Nanobody variants against F(420)H(2) dehydrogenase subunit O

The target is subunit O of the F(420)H(2) dehydrogenase from Methanosarcina mazei. The site spans strands and loops near its amino terminus and a helix toward the other end of the chain.

Target sequence: MTDCDLCGKGIPTVIPVRTYPPLLRFAYPEGVWKGLCETCLDSAQKTYLEVNRNHTSCRRGKCSLCGSKTGVFSVELQIPDFSKGIVRKDVDVCYRCLKLVDEAYIRYKREQIEQDHEQGRIHGHEHVHPH

Starting nanobody (VHH) sequence: QVQLVESGGGLVQAGGSLRLSCAASGRIFFFSVVGWYRQAPGKQRELVAAIIGPDKKSYGDFVKGRFTISRGNAKNTVYLQMNSLSVEDTAVYYCAAASPDSWLINPLDEGTYDYWGQGTQVTVSS

Modelled complex:
Amino acid sequence: MTDCDLCGKGIPTVIPVRTYPPLLRFAYPEGVWKGLCETCLDSAQKTYLEVNRNHTSCRRGKCSLCGSKTGVFSVELQIPDFSKGIVRKDVDVCYRCLKLVDEAYIRYKREQIEQDHEQGRIHGHEHVHPH
Amino acid sequence: QVQLVESGGGLVQAGGSLRLSCAASGRIFFFSVVGWYRQAPGKQRELVAAIIGPDKKSYGDFVKGRFTISRGNAKNTVYLQMNSLSVEDTAVYYCAAASPDSWLINPLDEGTYDYWGQGTQVTVSS
């Protein structure tokens, strides 16, 4: 079991997102892995799309993923609570980390499709041209 | 072409200490997760410790603070410091690592790990 790096929930499985903390660039030149639950991955990815579509302005803050003190955007997390059902909590994430989340999201969804093909359940021919 | 090489195993008396090392052979990779597993004769292989990135560590319940996993900075080397050893710790210890390209991490699932070492024997005498 490990913890989601945005909501802190203990979960057995996380989706890895590579981040680039400025204070760790010499110790970890290839980046630092963070793990997100699927719900937080989805929330941050949706925020990335909204920021791009609406040209949302950032504000100064500290990124919850890489720790950079830079322009950040608010990501609304939806955290299950045994007494209240869902608790909403905002965390700050910088644009670079939002973009890295989007890249991890795309890979995660692509790999899920590839797993289905390896199990022989999906026979898509998405590259068939010109038929 | 990545090979993981364990070292540091051997014979030790109960109450003693050993430090295991795991290093990538041939190429240097930054792995998303590195784990130590062990298997005693007639038992299932079980997680001893895992490290995700630089700062997340997970331990099997039987460890109870006796073992510490850590990363070497420059060489993709991972250590397992084992203290207060007992005869129940006698096993073959394996290093395992997930590819840098992993899309999903579950440290308890052996399927997470793409690379496995040959194992090193640890024997604790009473």

Every structure and outcome here comes from computation, not experiment. Residues are numbered sequentially along each chain, not by an antibody scheme.

At the start, the binder's CDR1 lies against target Glu30 and Trp33, while CDR2 meets target Asp3, Asp5, Tyr28 and Val32. CDR3 bridges target Thr13 to Pro16 and the helical stretch from Arg107 to Gln115. Each replacement is made in the working design, meaning the best binder so far.

1. How does Ile105Lys rate as a change to binding? Very harmful, by prediction. Binder Ile105 rests against target Val14 and Pro16 and shares a backbone hydrogen bond with Val14. With lysine, the binder cannot be placed reliably. This nonpolar patch probably offers nothing to offset burying a charge.

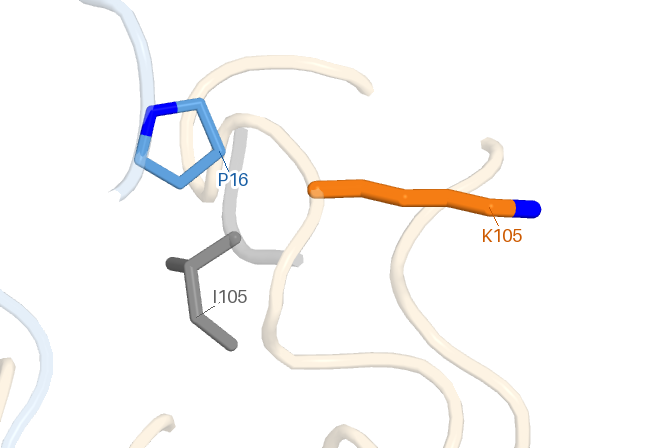
Ile105Lys near target Pro16, with the old binder laid onto the new pose, the old side chain gray, the new one orange and the target blue. Each close-up shows one of several predicted models, with close polar atoms joined by dashes; only those that persist from model to model count as bonds in the text.

2. True or false: Leu104Gly weakens the binder? True, it is predicted to become much weaker. Binder Leu104 sits against target Thr13 and Tyr108, and the glycine design has no dependable pose. Glycine removes the side chain and frees the backbone, which may let CDR3 lose its shape.

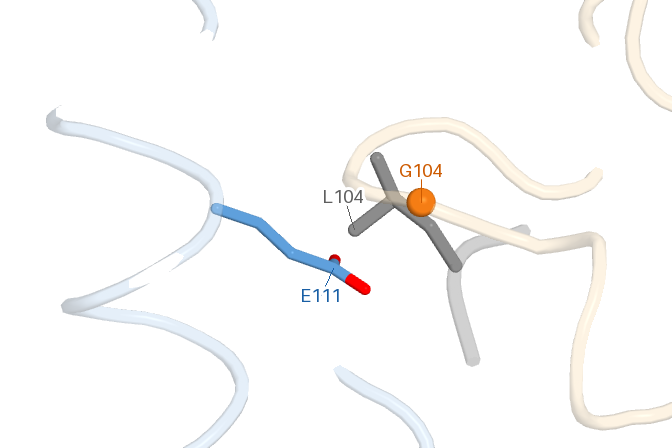
Leu104Gly in overlay, with target Glu111.

3. Is Ser102Tyr predicted to improve on the working design? No, it is a large step backward. Binder Ser102 only grazes target Pro16 and Arg107, yet tyrosine leaves the binder's placement uncertain. There may be no room for a ring at this point in CDR3.

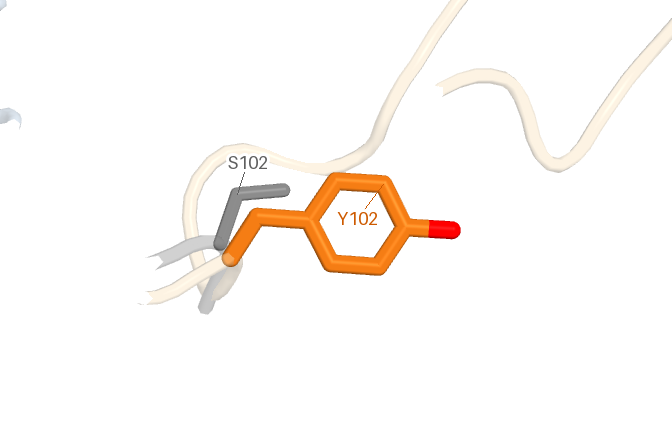
Ser102Tyr, with no target residue near enough to draw.

4. Is the design with Ser32Phe and Pro100Tyr worse at binding? Yes, it is computed to be far worse. Binder Ser32 leans on target Trp33, and binder Pro100 brushes target Arg18 and Trp33. With both replaced, no convincing complex emerges. Crowding around the tryptophan is plausible, but neither replacement can be blamed alone.

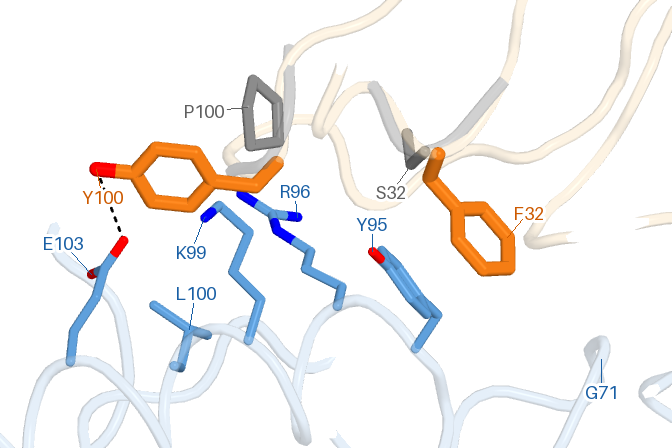
Ser32Phe and Pro100Tyr in overlay, with target residues including Tyr95, Arg96 and Lys99.

5. How does Pro54Ile stack up against the working design? Ahead of it in predicted binding, and it is carried forward. Both side chains lie against target Tyr28 and Val32, and binder Phe30 now also reaches target Gly31 and Val32. Branched isoleucine may fit this hydrophobic patch better, or let CDR2 settle differently.

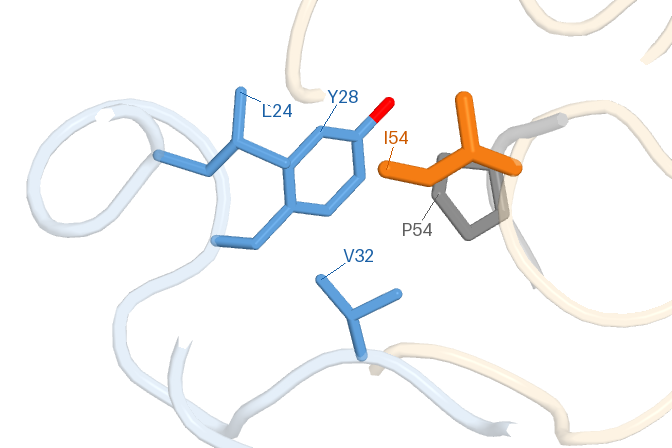
Pro54Ile with target Leu24, Tyr28 and Val32.

6. How does Ile54Trp rate? Very harmful to modelled binding. Tryptophan keeps the contact with target Tyr28 but trades Val32 for Leu24. Binder Phe30 loses target Gly31 and binder Ile52 loses target Thr2, though new contacts form with target Trp33 and Asp3. The ring seems too large to sit where isoleucine does.

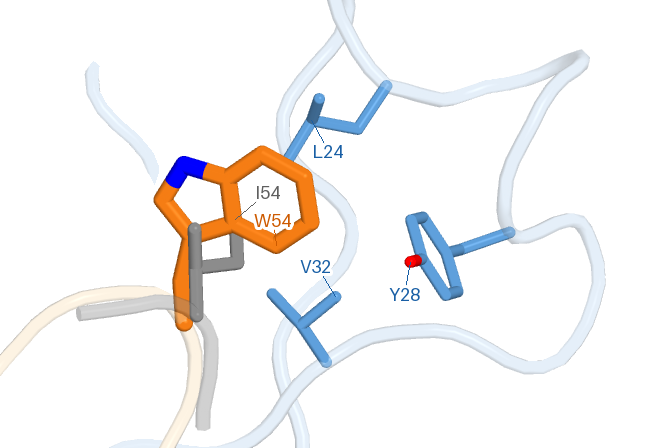
Ile54Trp with target Leu24, Tyr28 and Val32.

7. True or false: Ser102Gly makes a weaker binder? True, much weaker in the prediction. Glycine skims target Pro16 and Arg107 just as serine does. Farther off, binder Ile54 loses target Tyr28, while binder Lys75 gains it and a salt bridge to target Glu30. The local contacts do not explain the drop, but a looser CDR3 might.

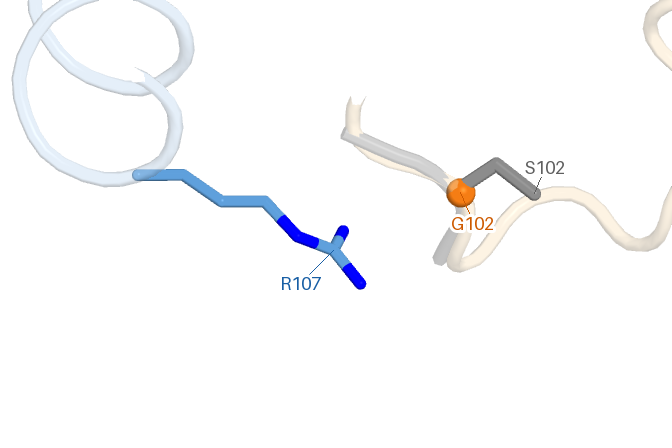
Ser102Gly with target Arg107.

8. Is Ser32Pro predicted to be an improvement? Yes, a large one, and it joins the working design. Proline rests on target Trp33 as serine does, and binder Phe30 loses target Gly31, so the contacts do not account for the gain. Proline may steady CDR1 in this particular sequence.

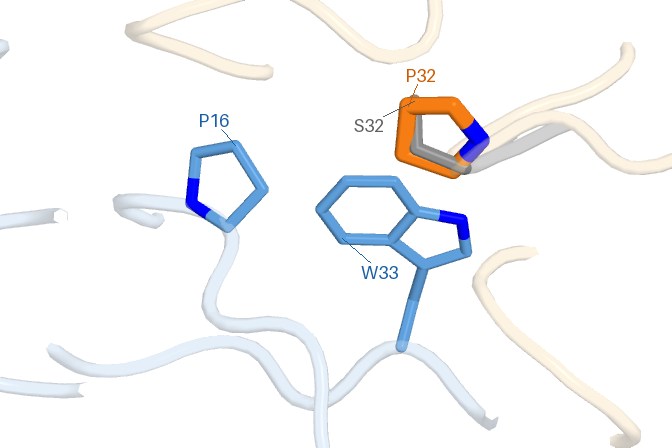
Ser32Pro with target Pro16 and Trp33.

9. Is the design with Phe29Ser and Ile52Phe worse at binding? No, it is predicted to be better, and both are kept. Binder position 29 makes no lasting contact either way. Binder Ile52 meets target Thr2, whereas Phe52 spreads over target Val14, Trp33, Lys34 and Gly35, and binder Ile105 no longer packs against Val14. A flat ring may suit this strand surface, though the two effects are not separated.

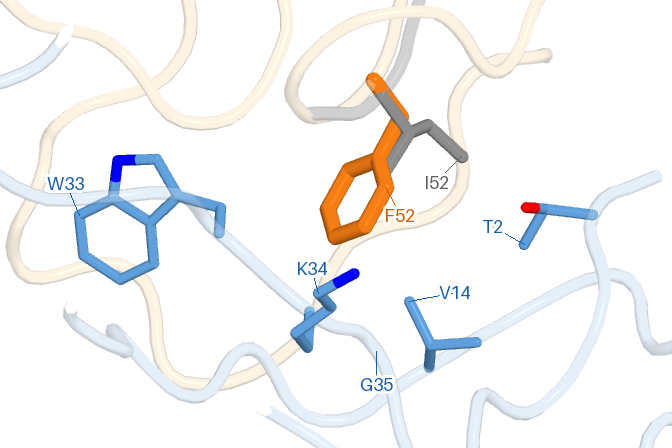
Ile52Phe with target Thr2, Val14, Trp33, Lys34 and Gly35.

10. How does Pro100Arg with Ile105Arg stack up? Far behind in predicted binding. Binder Pro100 now lies on target Trp33, while binder Ile105 covers target Pro16 and bonds to the Val14 backbone. With the arginines there is no trustworthy pose. As with Ile105Lys, long charged side chains probably suit this nonpolar surface poorly, although either replacement could be responsible.

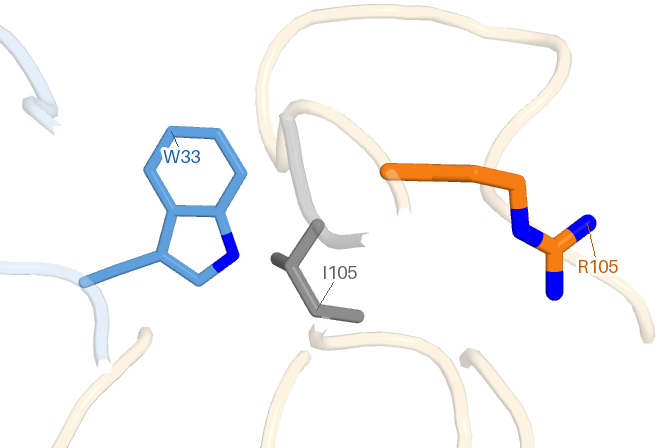
Ile105Arg in overlay, with target Trp33.

11. How does Pro32Ser rate? Neutral for predicted binding, so proline stays. Either residue touches target Trp33. Binder Phe30 loses that tryptophan, and binder Arg27 takes over from Lys75 in bonding to the backbone of target Ala27. Proline's earlier advantage apparently depends on context, perhaps fading once binder Ser29 and Phe52 are present.

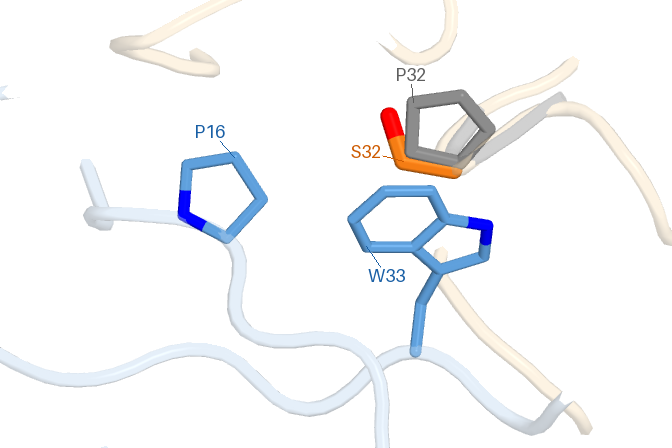
Pro32Ser with target Pro16 and Trp33.

12. True or false: Pro100Val with Asn106Tyr weakens the binder? True, its expected binding falls. Valine keeps proline's contact with target Trp33, and tyrosine keeps asparagine's with target Pro12 and Thr13. However, binder Leu104 parts from target Tyr108, suggesting a shift in CDR3 that either replacement could cause.

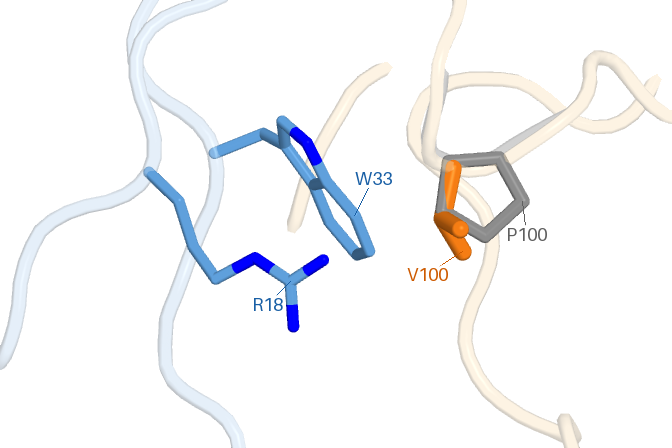
Pro100Val with target Arg18 and Trp33.

13. Is Pro32Tyr predicted to improve on the working design? No, it is a major setback. Where proline meets only target Trp33, tyrosine also reaches Val14, Lys34 and Gly35. Binder Phe52 meanwhile loses target Val14, Trp33 and Lys34. The two binder rings appear to compete for one surface, so the wider reach comes at a neighbor's expense.

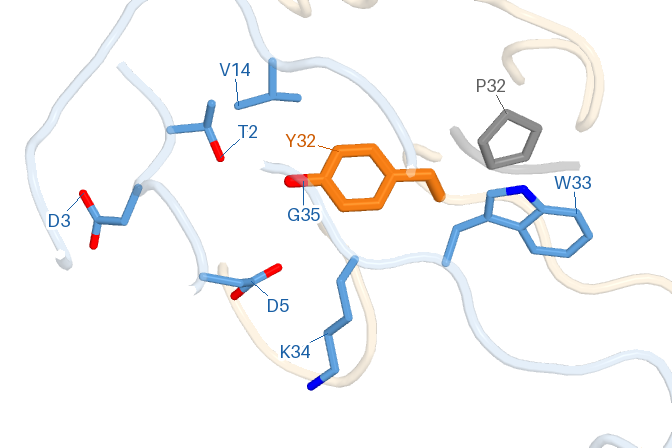
Pro32Tyr with target residues including Val14, Trp33, Lys34 and Gly35.

14. Is the design with Phe52Leu and Leu104Ser worse at binding? No, it is modelled as equivalent, and neither is kept. Leu52 only skims the surface that Phe52 covers. Ser104 gives up leucine's packing against target Thr13 and Tyr108 and merely grazes Thr13, Val14 and Pro16. This tolerance hints that Leu104Gly suffers more from backbone freedom than from lost packing.

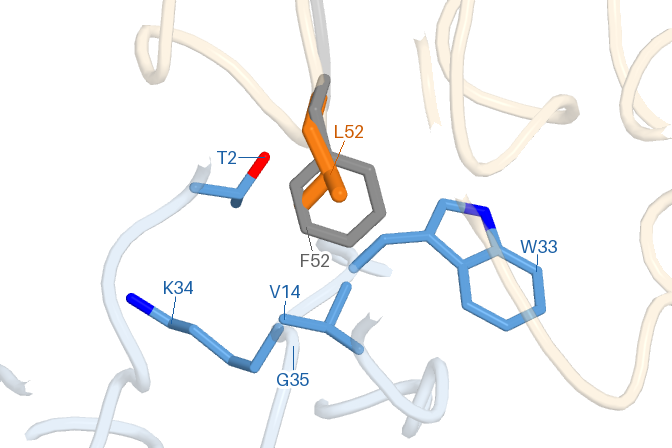
Phe52Leu with target Thr2, Val14, Trp33, Lys34 and Gly35.

15. How does Phe52Leu with Trp103Phe stack up? Roughly level in computed binding, leaving the working design unchanged. Leu52 again makes only light contact. On the target helix, phenylalanine retains Tyr108, Glu111 and Gln115 but lacks tryptophan's reach to Arg107 and Gln112. A smaller aromatic ring seems sufficient here.

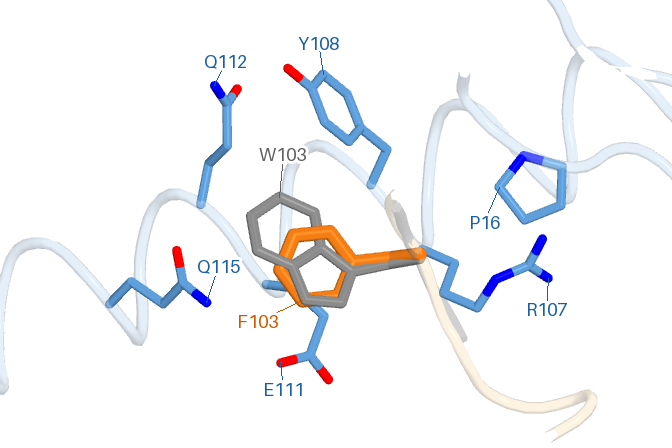
Trp103Phe with target Pro16, Arg107, Tyr108, Glu111, Gln112 and Gln115.

16. How does Trp103Tyr rate? Neutral, by prediction, so tryptophan stays. Tyrosine keeps target Arg107, Tyr108, Glu111 and Gln115, loses Gln112, and adds a hydrogen bond to Gln115. That bond may bring little because both partners could otherwise bond to water.

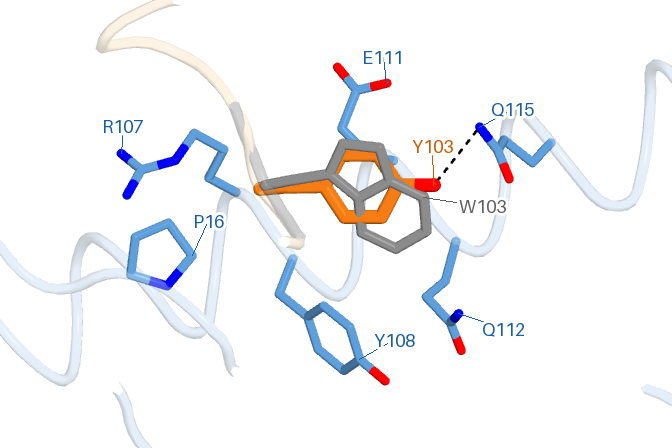
Trp103Tyr with target Pro16, Arg107, Tyr108, Glu111, Gln112 and Gln115.

17. True or false: Lys56Arg with Leu108Tyr weakens the binder? False, it is predicted to become slightly stronger, and both are carried forward. Arginine preserves lysine's salt bridge to target Asp5 and hydrogen bond to the Asp3 backbone. It also lies against target Thr2 and Asp3 and hydrogen-bonds to Thr2. Binder position 108 just brushes target Met1 either way, while binder Arg27 gains a salt bridge to target Glu30. The broader charged group of Arg56 may help, but it is not tested alone.

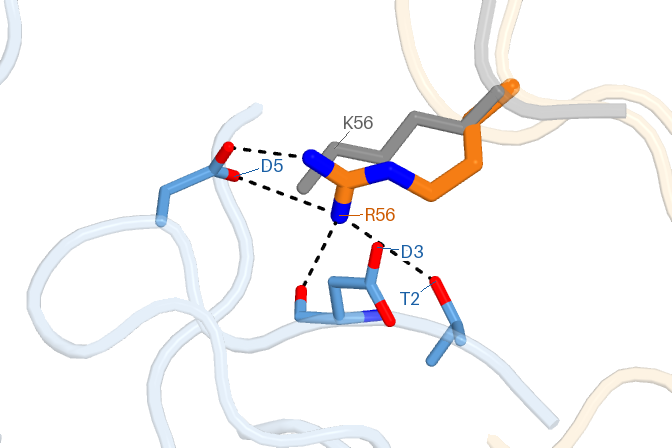
Lys56Arg with target Thr2, Asp3 and Asp5.

18. Is Arg27Lys predicted to be an improvement? No, it is roughly equal, and arginine stays. Binder Arg27 lies along target Pro29 and Glu30 and pairs with the latter's charge, whereas lysine holds no steady contact. Binder Ser29 also loses contacts, but binder Phe30 gains target Tyr28 and Trp33, which may compensate.

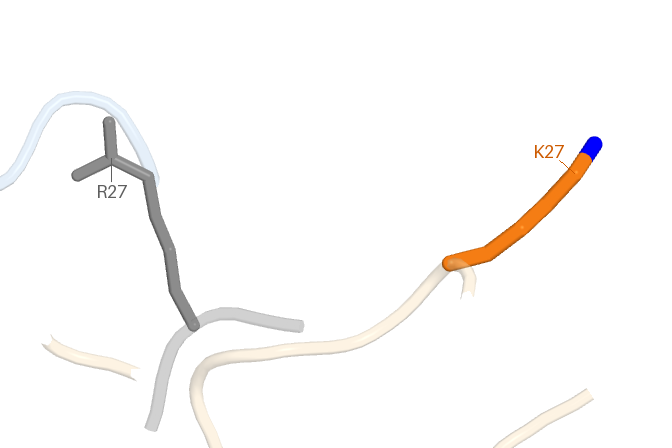
Arg27Lys in overlay, with no target residue near enough to draw.

The best design overall is design 17, which carries Phe29Ser, Ser32Pro, Ile52Phe, Pro54Ile, Lys56Arg and Leu108Tyr. Its interface is modelled with confidence, and it is predicted to bind far better than the start.

Final sequence: QVQLVESGGGLVQAGGSLRLSCAASGRISFFPVVGWYRQAPGKQRELVAAIFGIDRKSYGDFVKGRFTISRGNAKNTVYLQMNSLSVEDTAVYYCAAASPDSWLINPYDEGTYDYWGQGTQVTVSS

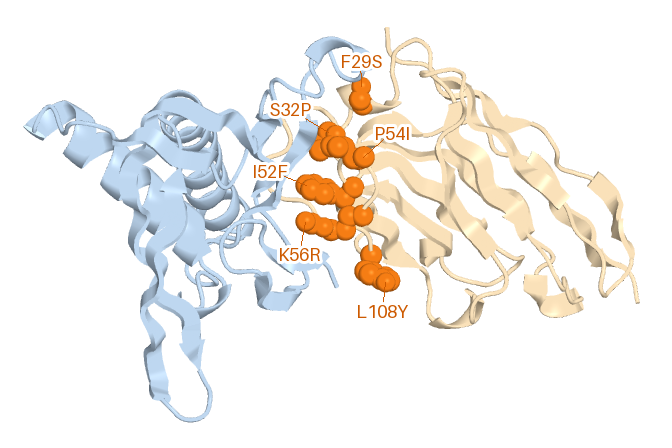
The whole final complex, with the target pale blue, the binder pale orange and side chains that differ from the start as orange spheres.

The predictions favor a binder with a largely nonpolar center and charge at its edge. In CDR3, that means isoleucine at 105 over target Pro16, with its backbone bonded to target Val14, and an aromatic ring at 103 against the helix, where tryptophan, tyrosine and phenylalanine all appear to serve. Binder Pro100 and Ser102 are best retained. In CDR2, they favor a medium-sized hydrophobic residue at 54 for target Tyr28 and Val32, and a positive residue at 56 for target Asp5. Phenylalanine at binder position 52 covers the strand around target Trp33, though leucine is tolerated in the pairs tried. In CDR1, position 32 is best kept compact, as proline or serine, while the salt bridge from 27 appears dispensable.

The predictions disfavor glycine at binder positions 102 and 104, large aromatic rings at 32, 54 and 102, and positive charge at 105.